User: A valine lies on an exposed helix of the target, a PadR family transcriptional regulator from Caulobacter, and an antibody Fv covers it.

Target sequence: MASKRKPSAAAQTLLAAFLAGPANWRYGYDLTKETKVGAGTLYPLLDRWARQGLLESEWRAADAPGRPARHAYRLTSAGIVFARTWAISPAVVENLKPSMA

Starting Fv: VH: DVQLQESGPSLVKPSQTLSLTCSVTGDTIGFIFQSWIRKFPGNRLEYMGYVIYNGTVYYNPSLKSRISITRDTSKNQYYLDLNSVTTEDTATYYCANDSNHYWGQGTLVTVSA VL: DIVLTQSPATLSVTPGNSVSLSCRASQSLDGLIHWYQQKSHESPRLLIKFTNELHSGIPSRFSGSGSGTDFTLSINSVETEDFGMYFCQQIYSNRFTFGGGTKLEIK

Predicted structure:
């Protein structure tokens, strides 16, 4: 298995979205809109993380008449640890001001 | 299904190293997030540490100088080493898979002269 | 460390009655709390994950609630097999911690 390589910027943004409400189930379409990560990048990441045990996924019946069933995703305990290691944080960005020599 | 079983000595002398093995059978998802937890006399639980899918380990800071968690993925085994034990380390030791929320049966380790 | 304070330490109940067990955290957990049961001579068993989601195979008489720092495990119509220890666990920080436990015993 690939080891401790840093996730892509898109992956880091997606992890931050999960951490905004880590107990909540999320849908890929809503995540594409929230993060601006395109479906072609987002869904392979979700699938990989689910296979790695960083996400759990459930097939959910349509929540309204005429809507398709779809997968909902949520971080596992392992996923939360992983996400906290690698997610982009606004506070961290502000604290990275350069040191003057 | 995932099954976990702890093995190792039930009696360890003070100052020695406590070494335990967690053997995991079943779904390979069991290698993704593996933990060691102990229960002291008096029913207090302590999370000792864990290893995640990429081999990264996290240790309880109170144990950091004494604890080592390692794995052998080819054998589906996870190992706990706790150095320089005292009688305060007497406890029932559990391994657990936090991704699937399975626990081993536990093994009592008594530290006594 | 995030401290979880469970109360009461012991709760005596007659089977058929309902109970609530408290877990108070030293900081907000964003719902990242699990509940475990441990009966005598058994390993801990997950009951509730993420505050209120019943784990697979757990009877519906168990439920969880709460937010922020205050969380509750409820057992509606306690059965004789429910007696034992109950622990909350936070997964908010990477250093997971447990509460001190509540012993549920027959009155």
């Amino acid at each position: 298995m690939a080891s401790k390589r840093k996730p892509s910027a898109a992956a880091q943004t997606l992890l931050a979205a999960f951490l905004a409400g880590p107990a909540n189930w999320r849908y890929g379409y809503d995540l594409t809109k929230e993060t601006k990560v395109g479906a072609g990048t987002l869904y392979p990441l979700l699938d990989r993380w689910a296979r790695q045990g960083l996400l759990e996924s459930e097939w959910r019946a349509a929540d309204a008449p005429g809507r398709p069933a779809r997968h909902a995703y949520r971080l596992t305990s392992a996923g939360i640890v992983f996400a906290r290691t690698w997610a982009i944080s606004p506070a961290v960005v502000e604290n990275l001001k350069p040191s003057m020599a | 299904d995932v099954q976990l079983q702890e093995s190792g000595p039930s009696l360890v002398k003070p100052s020695q190293t406590l070494s335990l093995t967690c053997s995991v059978t079943g779904d390979t998802i069991g290698f993704i997030f593996q933990s060691w937890i102990r229960k002291f006399p008096g029913n207090r639980l302590e999370y000792m540490g864990y290893v995640i899918y990429n081999g990264t380990v996290y240790y309880n800071p109170s144990l950091k100088s004494r604890i080592s968690i390692t794995r052998d993925t080819s054998k589906n085994q996870y190992y706990l080493d706790l150095n320089s034990v005292t009688t305060e380390d007497t406890a029932t030791y559990y391994c657990a898979n936090d991704s699937n929320h399975y626990w081993g049966q536990g093994t009592l380790v008594t530290v006594s002269a | 460390d995030i401290v979880l304070t469970q109360s009461p330490a012991t709760l005596s109940v007659t089977p058929g009655n309902s109970v609530s067990l408290s877990c108070r955290a030293s900081q907000s957990l964003d719902g990242l709390i699990h509940w475990y049961q441990q009966k005598s001579h058994e390993s801990p068993r997950l009951l509730i994950k993420f505050t209120n989601e019943l784990h697979s195979g757990i009877p519906s008489r168990f439920s969880g609630s709460g937010s922020g720092t205050d969380f509750t495990l409820s057992i509606n119509s306690v059965e004789t097999e429910d007696f034992g220890m109950y622990f909350c666990q936070q997964i908010y920080s990477n250093r997971f911690t447990f509460g001190g436990g509540t012993k549920l015993e027959i009155k």

How do they meet?

Model: That valine, Val81, touches VH Tyr50, VL Asn94 and VL Phe96. Nearby, VL Lys49 and VL Glu53 form salt bridges with Glu56 and Arg74. Residues without VH or VL are the target's, and numbering is sequential along each chain. All structures and binding changes here are computed, and none is confirmed by measurement.

User: Each trial mutates the parent, the best design so far. Do VH Phe33 to Val, VH Ser99 to Gly, VL Leu32 to Ile and VL Ile91 to Val leave binding unaffected?

Model: No, predicted binding drops. In CDR-H1, VH Val33 keeps Ala78 but loses Ser77, which the ring reached, and VL Asn94 leaves Val81. The other positions change little, so the smaller side chains may underfill the interface.

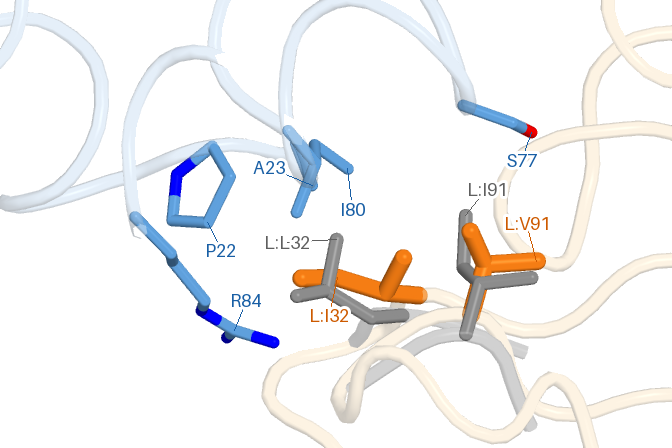
VL Leu32 to Ile and VL Ile91 to Val near Pro22, Ser77 and Ile80, with old side chains gray, new ones orange and target residues blue. These views use one predicted model apiece and draw its polar contacts as dashes; the description keeps to bonds found in a majority of the models.

User: What do VH Phe33 to Lys, VH Tyr53 to Arg, VL Leu32 to Ile and VL Ile91 to Leu do to the complex's strength?

Model: They weaken it in the prediction. VH Lys33 hydrogen-bonds to Ser77, but VH Arg53 in CDR-H2 gives up Gln52, Leu54 and Phe82, and VL Ile32 loses Ile80. That largely nonpolar CDR-H2 pocket probably suits a charge poorly.

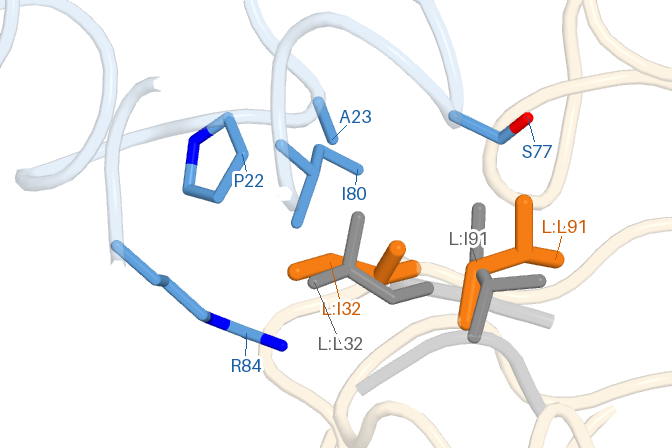
VL Leu32 to Ile and VL Ile91 to Leu near Pro22, Ser77 and Ile80.

User: Compared with the parent, do VH Ile32 to His, VL Phe50 to Tyr and VL Glu53 to Val improve binding?

Model: No, predicted binding declines sharply, and the placement is too uncertain to read contacts. In CDR-L2, valine cannot reproduce the glutamate's bonds to Arg74 and Trp25, which is one possible cause.

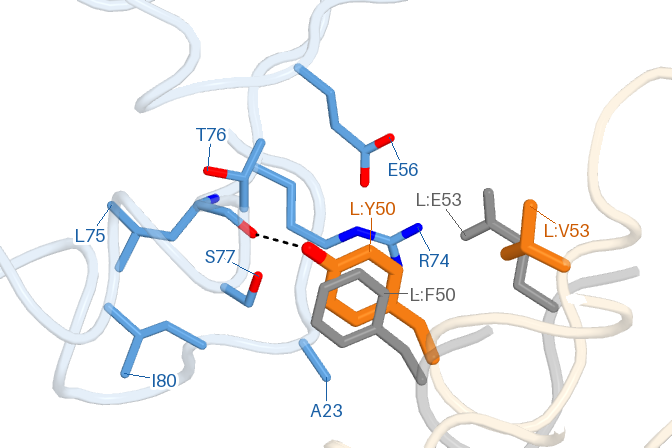
VL Phe50 to Tyr and VL Glu53 to Val near Ala23, Glu56 and Arg74.

User: Is binding unaffected by VH Asn54 to Tyr, VH Thr56 to Tyr and VL Tyr92 to Ser?

Model: No, predicted binding rises, and this becomes the parent. In CDR-H2, VH Tyr56 reaches Thr85 and Trp86 where threonine had no lasting contact, while VH Tyr54 trades Ser3 for Ala2 and keeps Lys4. VL Ser92 retains the backbone hydrogen bond to Arg84, which needs no ring. VH Ile52 also gains Val81, and VL His34 bonds to Ser77. Wider coverage of the helix plausibly helps.

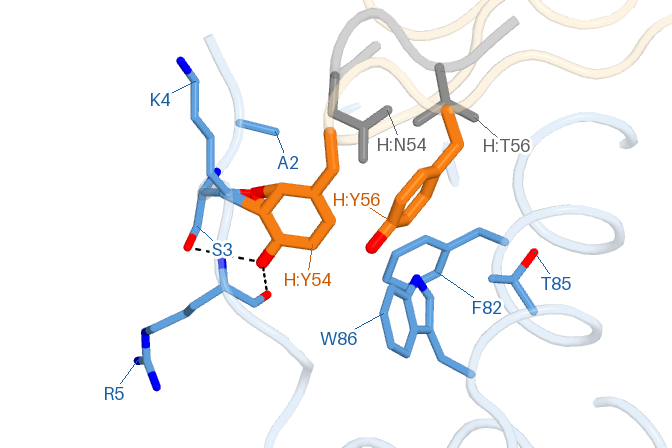
VH Asn54 to Tyr and VH Thr56 to Tyr near Lys4, Thr85 and Trp86.

User: How do VH Tyr53 to Leu and VH Tyr58 to Glu affect the complex?

Model: They are predicted to strengthen it, and both are carried forward. VH Leu53 drops Gln52 but keeps Leu54 and Phe82, perhaps fitting those nonpolar neighbours more easily. VH position 58 stays clear of the target, so contacts leave the gain partly unexplained.

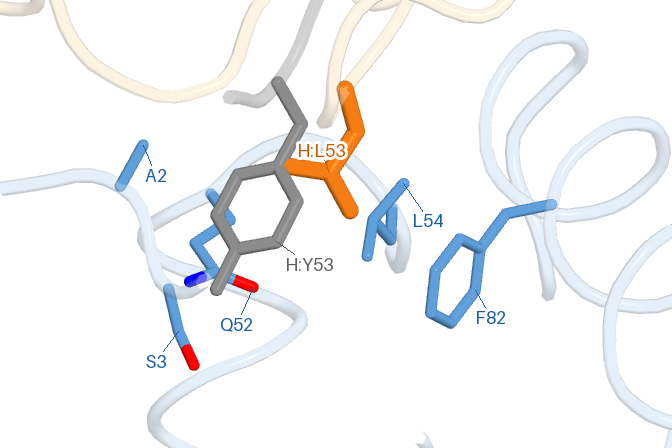
VH Tyr53 to Leu near Gln52, Leu54 and Phe82.

User: Do VL Ile33 to Leu and VL Arg95 to Leu improve on this parent?

Model: No, computed binding declines. Neither position, in CDR-L1 and CDR-L3, holds the target before or after. VL Ser93 gains a backbone bond to Arg84, but VH Tyr56 loses Thr85 and VL Asn94 loses Val81, suggesting an indirect effect on the loops.

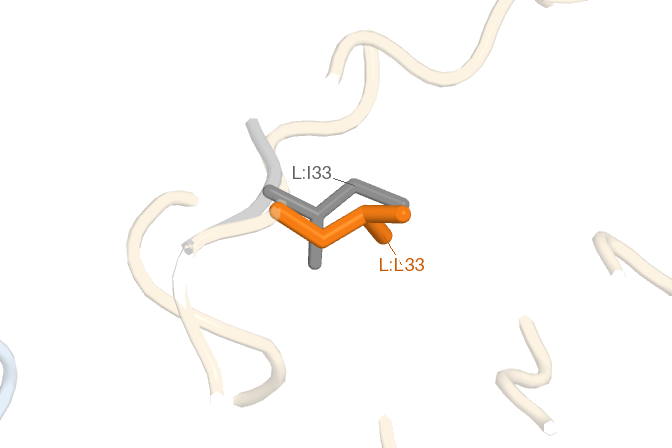
VL Ile33 to Leu, with no target residue close enough to draw.

User: Would VH Phe33 to Tyr, VL Ile91 to Leu and VL Phe96 to Met leave binding as it is?

Model: No, predicted binding falls steeply, and the Fv shifts. VL Leu91 preserves its contacts, but VL Met96 in CDR-L3 only grazes Val81, where the ring packed. VH Tyr33 loses Ser77 and VH Ile52 loses Val81. Looser packing around that valine seems costly.

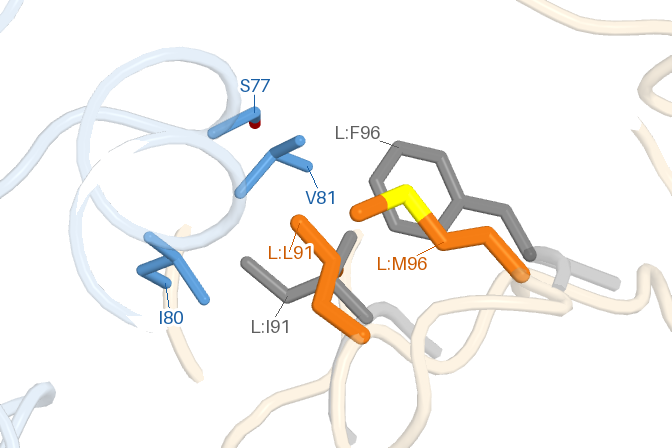
VL Ile91 to Leu and VL Phe96 to Met near Ser77, Ile80 and Val81.

User: What do VH Asp98 to Gly, VH Ser99 to Gly and VL Arg95 to Leu do?

Model: They weaken the modelled complex. The two CDR-H3 residues only brushed the target around Ser77 and Ala78, but adjacent glycines may loosen the loop. The Fv moves: VH Phe33 trades Ser77 for Val81, VH Tyr54 gains Arg5 and Pro7, and VL Asn94 leaves Val81.

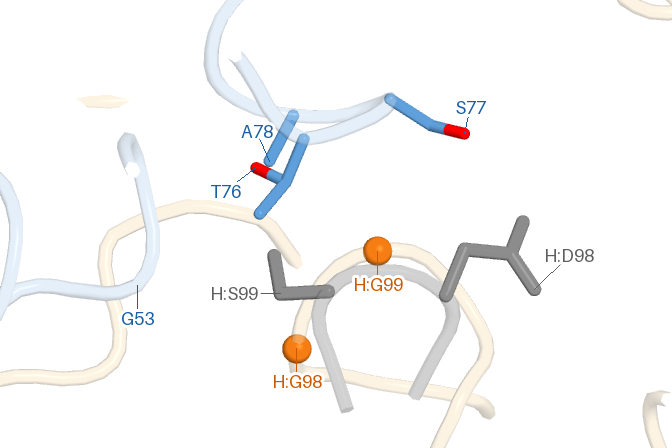
VH Asp98 to Gly and VH Ser99 to Gly near Thr76, Ser77 and Ala78.

User: Is binding better than the parent's with VH Gly30 to Thr, VH Ile32 to Asn, VH Asp98 to Gly and VL Glu53 to Asp?

Model: Yes, predicted binding improves, making this the parent. In CDR-H1, VH Asn32 packs against Gln52 and hydrogen-bonds to its backbone, which isoleucine's side chain cannot do. The shorter VL Asp53 loses Trp25 but keeps the Arg74 salt bridge and no longer crowds the like-charged Glu58. Either could help. VH Thr30 and VH Gly98 make no stable contact, and as the Fv resettles, VH Leu53 trades Phe82 for Gln52.

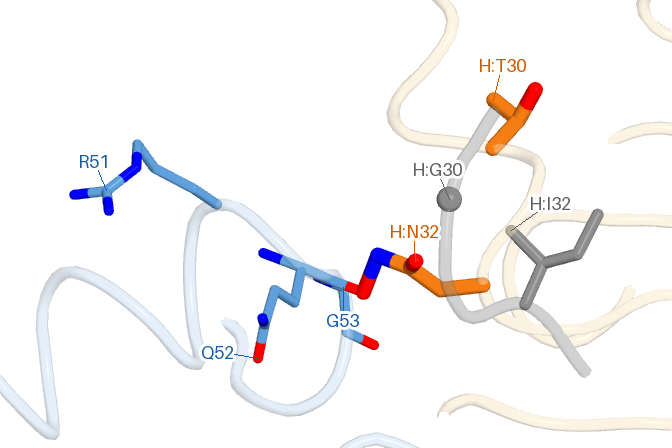
VH Ile32 to Asn and VH Gly30 to Thr near Arg51, Gln52 and Gly53.

User: Is binding unchanged by VH Tyr56 to Gly, VL Gln27 to Leu and VL Asn94 to Pro?

Model: No, a large drop is predicted. VH Gly56 has no ring to cover Val81 and Thr85, and VL Pro94 gives up the asparagine's Val81 packing and Arg84 hydrogen bond. VL position 27 stays out of contact. Uncovering the helix from both chains is the likely cost.

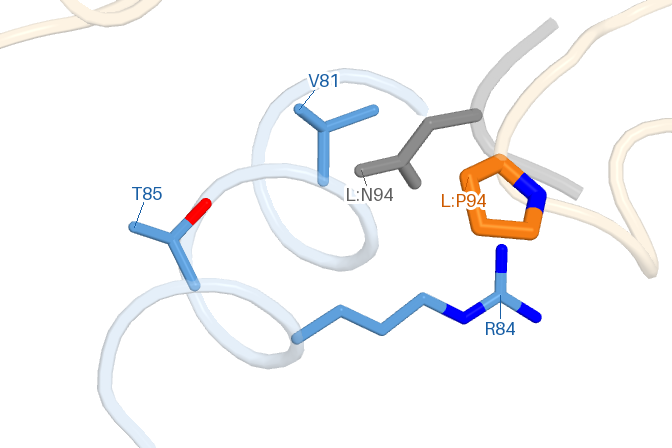
VL Asn94 to Pro near Val81, Arg84 and Thr85.

User: What happens to the complex with VH Ile29 to Pro, VH Tyr50 to Trp, VL Lys49 to Ile and VL Ile91 to Asp?

Model: It is predicted to weaken greatly. VH Trp50 still covers Val81 and VH Pro29 skims Arg51, but framework residue VL Ile49 forfeits the Glu56 salt bridge. VL Asp91 bonds to Ser77 while VL His34 stops doing so, and burying its charge may be expensive.

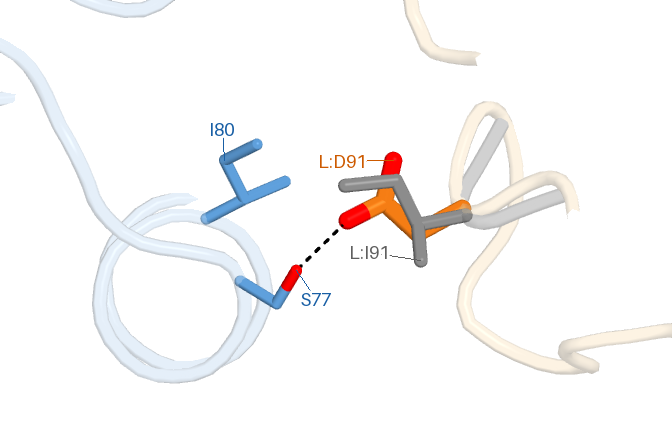
VL Ile91 to Asp near Ser77 and Ile80.

User: Do VH Tyr54 to Arg and VL Phe50 to Leu bind better than the parent?

Model: No, predicted binding declines. VH Arg54 only brushes Phe82, where tyrosine packed, and lies near Lys4 and Arg5, which may repel it. VL Leu50 keeps Ala23 and Arg74 but loses Ile80.

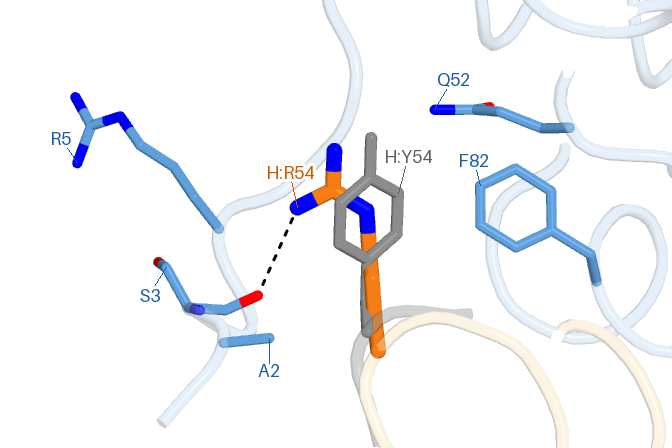
VH Tyr54 to Arg near Arg5 and Phe82.

User: Do VH Phe33 to Tyr, VL Leu32 to Glu, VL Ile91 to Leu and VL Asn94 to Lys leave binding unaffected?

Model: No, computed binding drops heavily. VH Tyr33 and VL Leu91 keep their contacts, and VL Glu32 adds a salt bridge to Arg84. However, VL Lys94 loses Val81 and Arg84, possibly through charge repulsion, and VH Ser99 loses its bond to the Ala78 backbone.

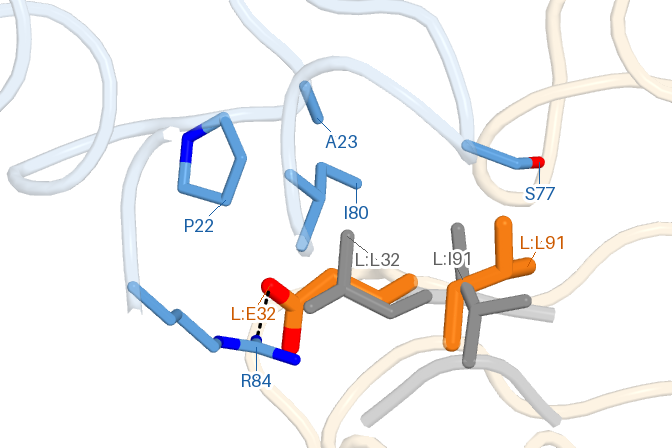
VL Ile91 to Leu and VL Leu32 to Glu near Pro22, Ile80 and Arg84.

User: What do VH Ile29 to Val and VL Ser93 to Pro do to binding strength?

Model: They greatly reduce it in the prediction. VH Val29 just reaches Arg51. VL Pro93 gains a backbone bond to Arg84, but VL Ser92 loses its own, VL Ile91 leaves Ser77 and VL Asn94 leaves Val81. Proline's rigid backbone may distort CDR-L3.

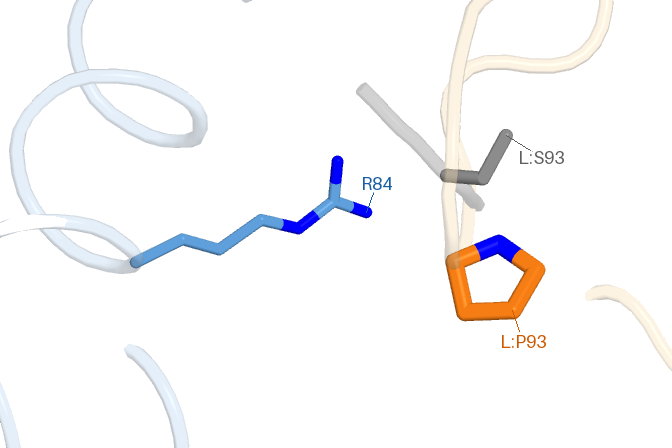
VL Ser93 to Pro beside Arg84.

User: Do VH Ile52 to Val, VH Tyr54 to Phe, VL Lys49 to Gly and VL Asp53 to Leu improve on the parent?

Model: No, predicted binding is far weaker. The salt bridges to Glu56 and Arg74 vanish, and the shorter VH Val52 keeps Val81 but loses Ala78 and Phe82. VH Phe54 keeps Phe82 and adds Ser3 and Lys4, apparently too little to compensate.

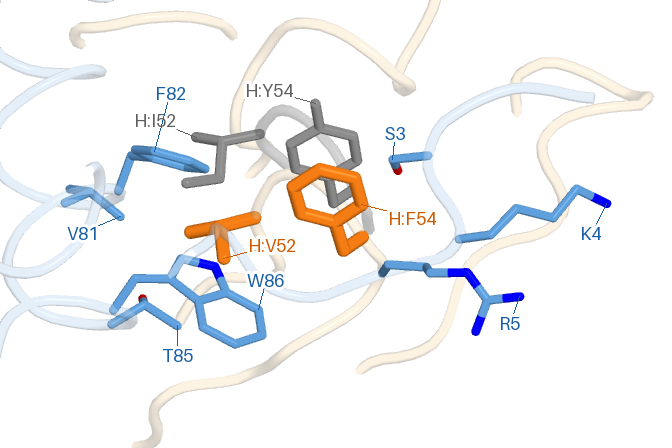
VH Tyr54 to Phe and VH Ile52 to Val near Lys4, Val81 and Phe82.

User: Is binding the same with VH Tyr56 to Trp, VL Ser92 to Trp, VL Ser93 to Trp and VL Asn94 to Glu?

Model: No, predicted binding falls a long way. The CDR-L3 tryptophans lie against Arg84, but the Fv shifts, VH Trp56 leaves Val81 and Thr85 for Lys4, and VL Glu94 loses hold of the target. The bulk probably displaces the loops.

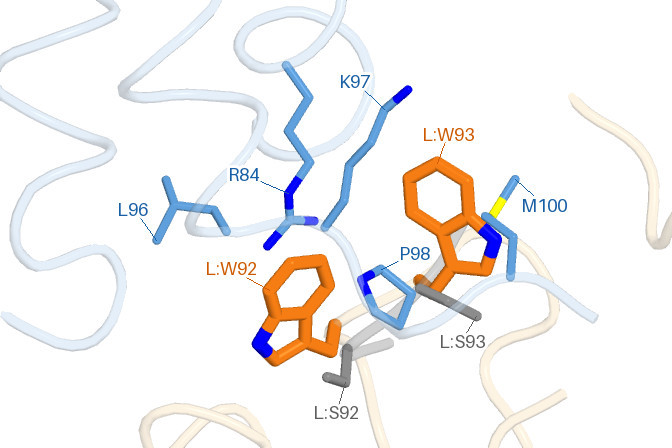
VL Ser92 to Trp and VL Ser93 to Trp near Arg84 and Lys97.

User: Which design is best overall?

Model: The parent that gained VH Asn32, carrying all three accepted sets of mutations. It is predicted to bind far better than the start, with moderate confidence in its interface.

Final Fv: VH: DVQLQESGPSLVKPSQTLSLTCSVTGDTITFNFQSWIRKFPGNRLEYMGYVILYGYVEYNPSLKSRISITRDTSKNQYYLDLNSVTTEDTATYYCANGSNHYWGQGTLVTVSA VL: DIVLTQSPATLSVTPGNSVSLSCRASQSLDGLIHWYQQKSHESPRLLIKFTNDLHSGIPSRFSGSGSGTDFTLSINSVETEDFGMYFCQQISSNRFTFGGGTKLEIK

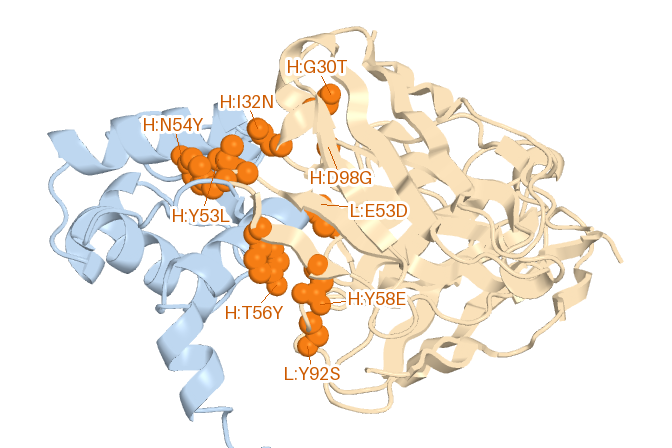
The final complex, with the target pale blue, the binder pale orange and side chains differing from the start as orange spheres.

User: What does this target want from a binder?

Model: Mutations came in groups, so individual preferences are inferences. The predictions favor close packing on the helix from Ser77 to Thr85: VH Tyr50, VH Ile52, VH Tyr56 and VL Phe96 around Val81, with rings at VH Phe33, VH Tyr54 and VL Phe50 against Ala78, Phe82 and Ile80. Arg84 suits backbone bonds from VL Ile91 and VL Ser92, plus the small, neutral VL Asn94. At the edges, they favor VH Asn32 and VH Leu53 by Gln52, a positive VL Lys49 facing Glu56 and a negative VL Asp53 facing Arg74. They disfavor removing those salt bridges, uncovering Val81, putting arginine at VH position 53 or 54, and adding proline, tryptophan or new charges to CDR-L3.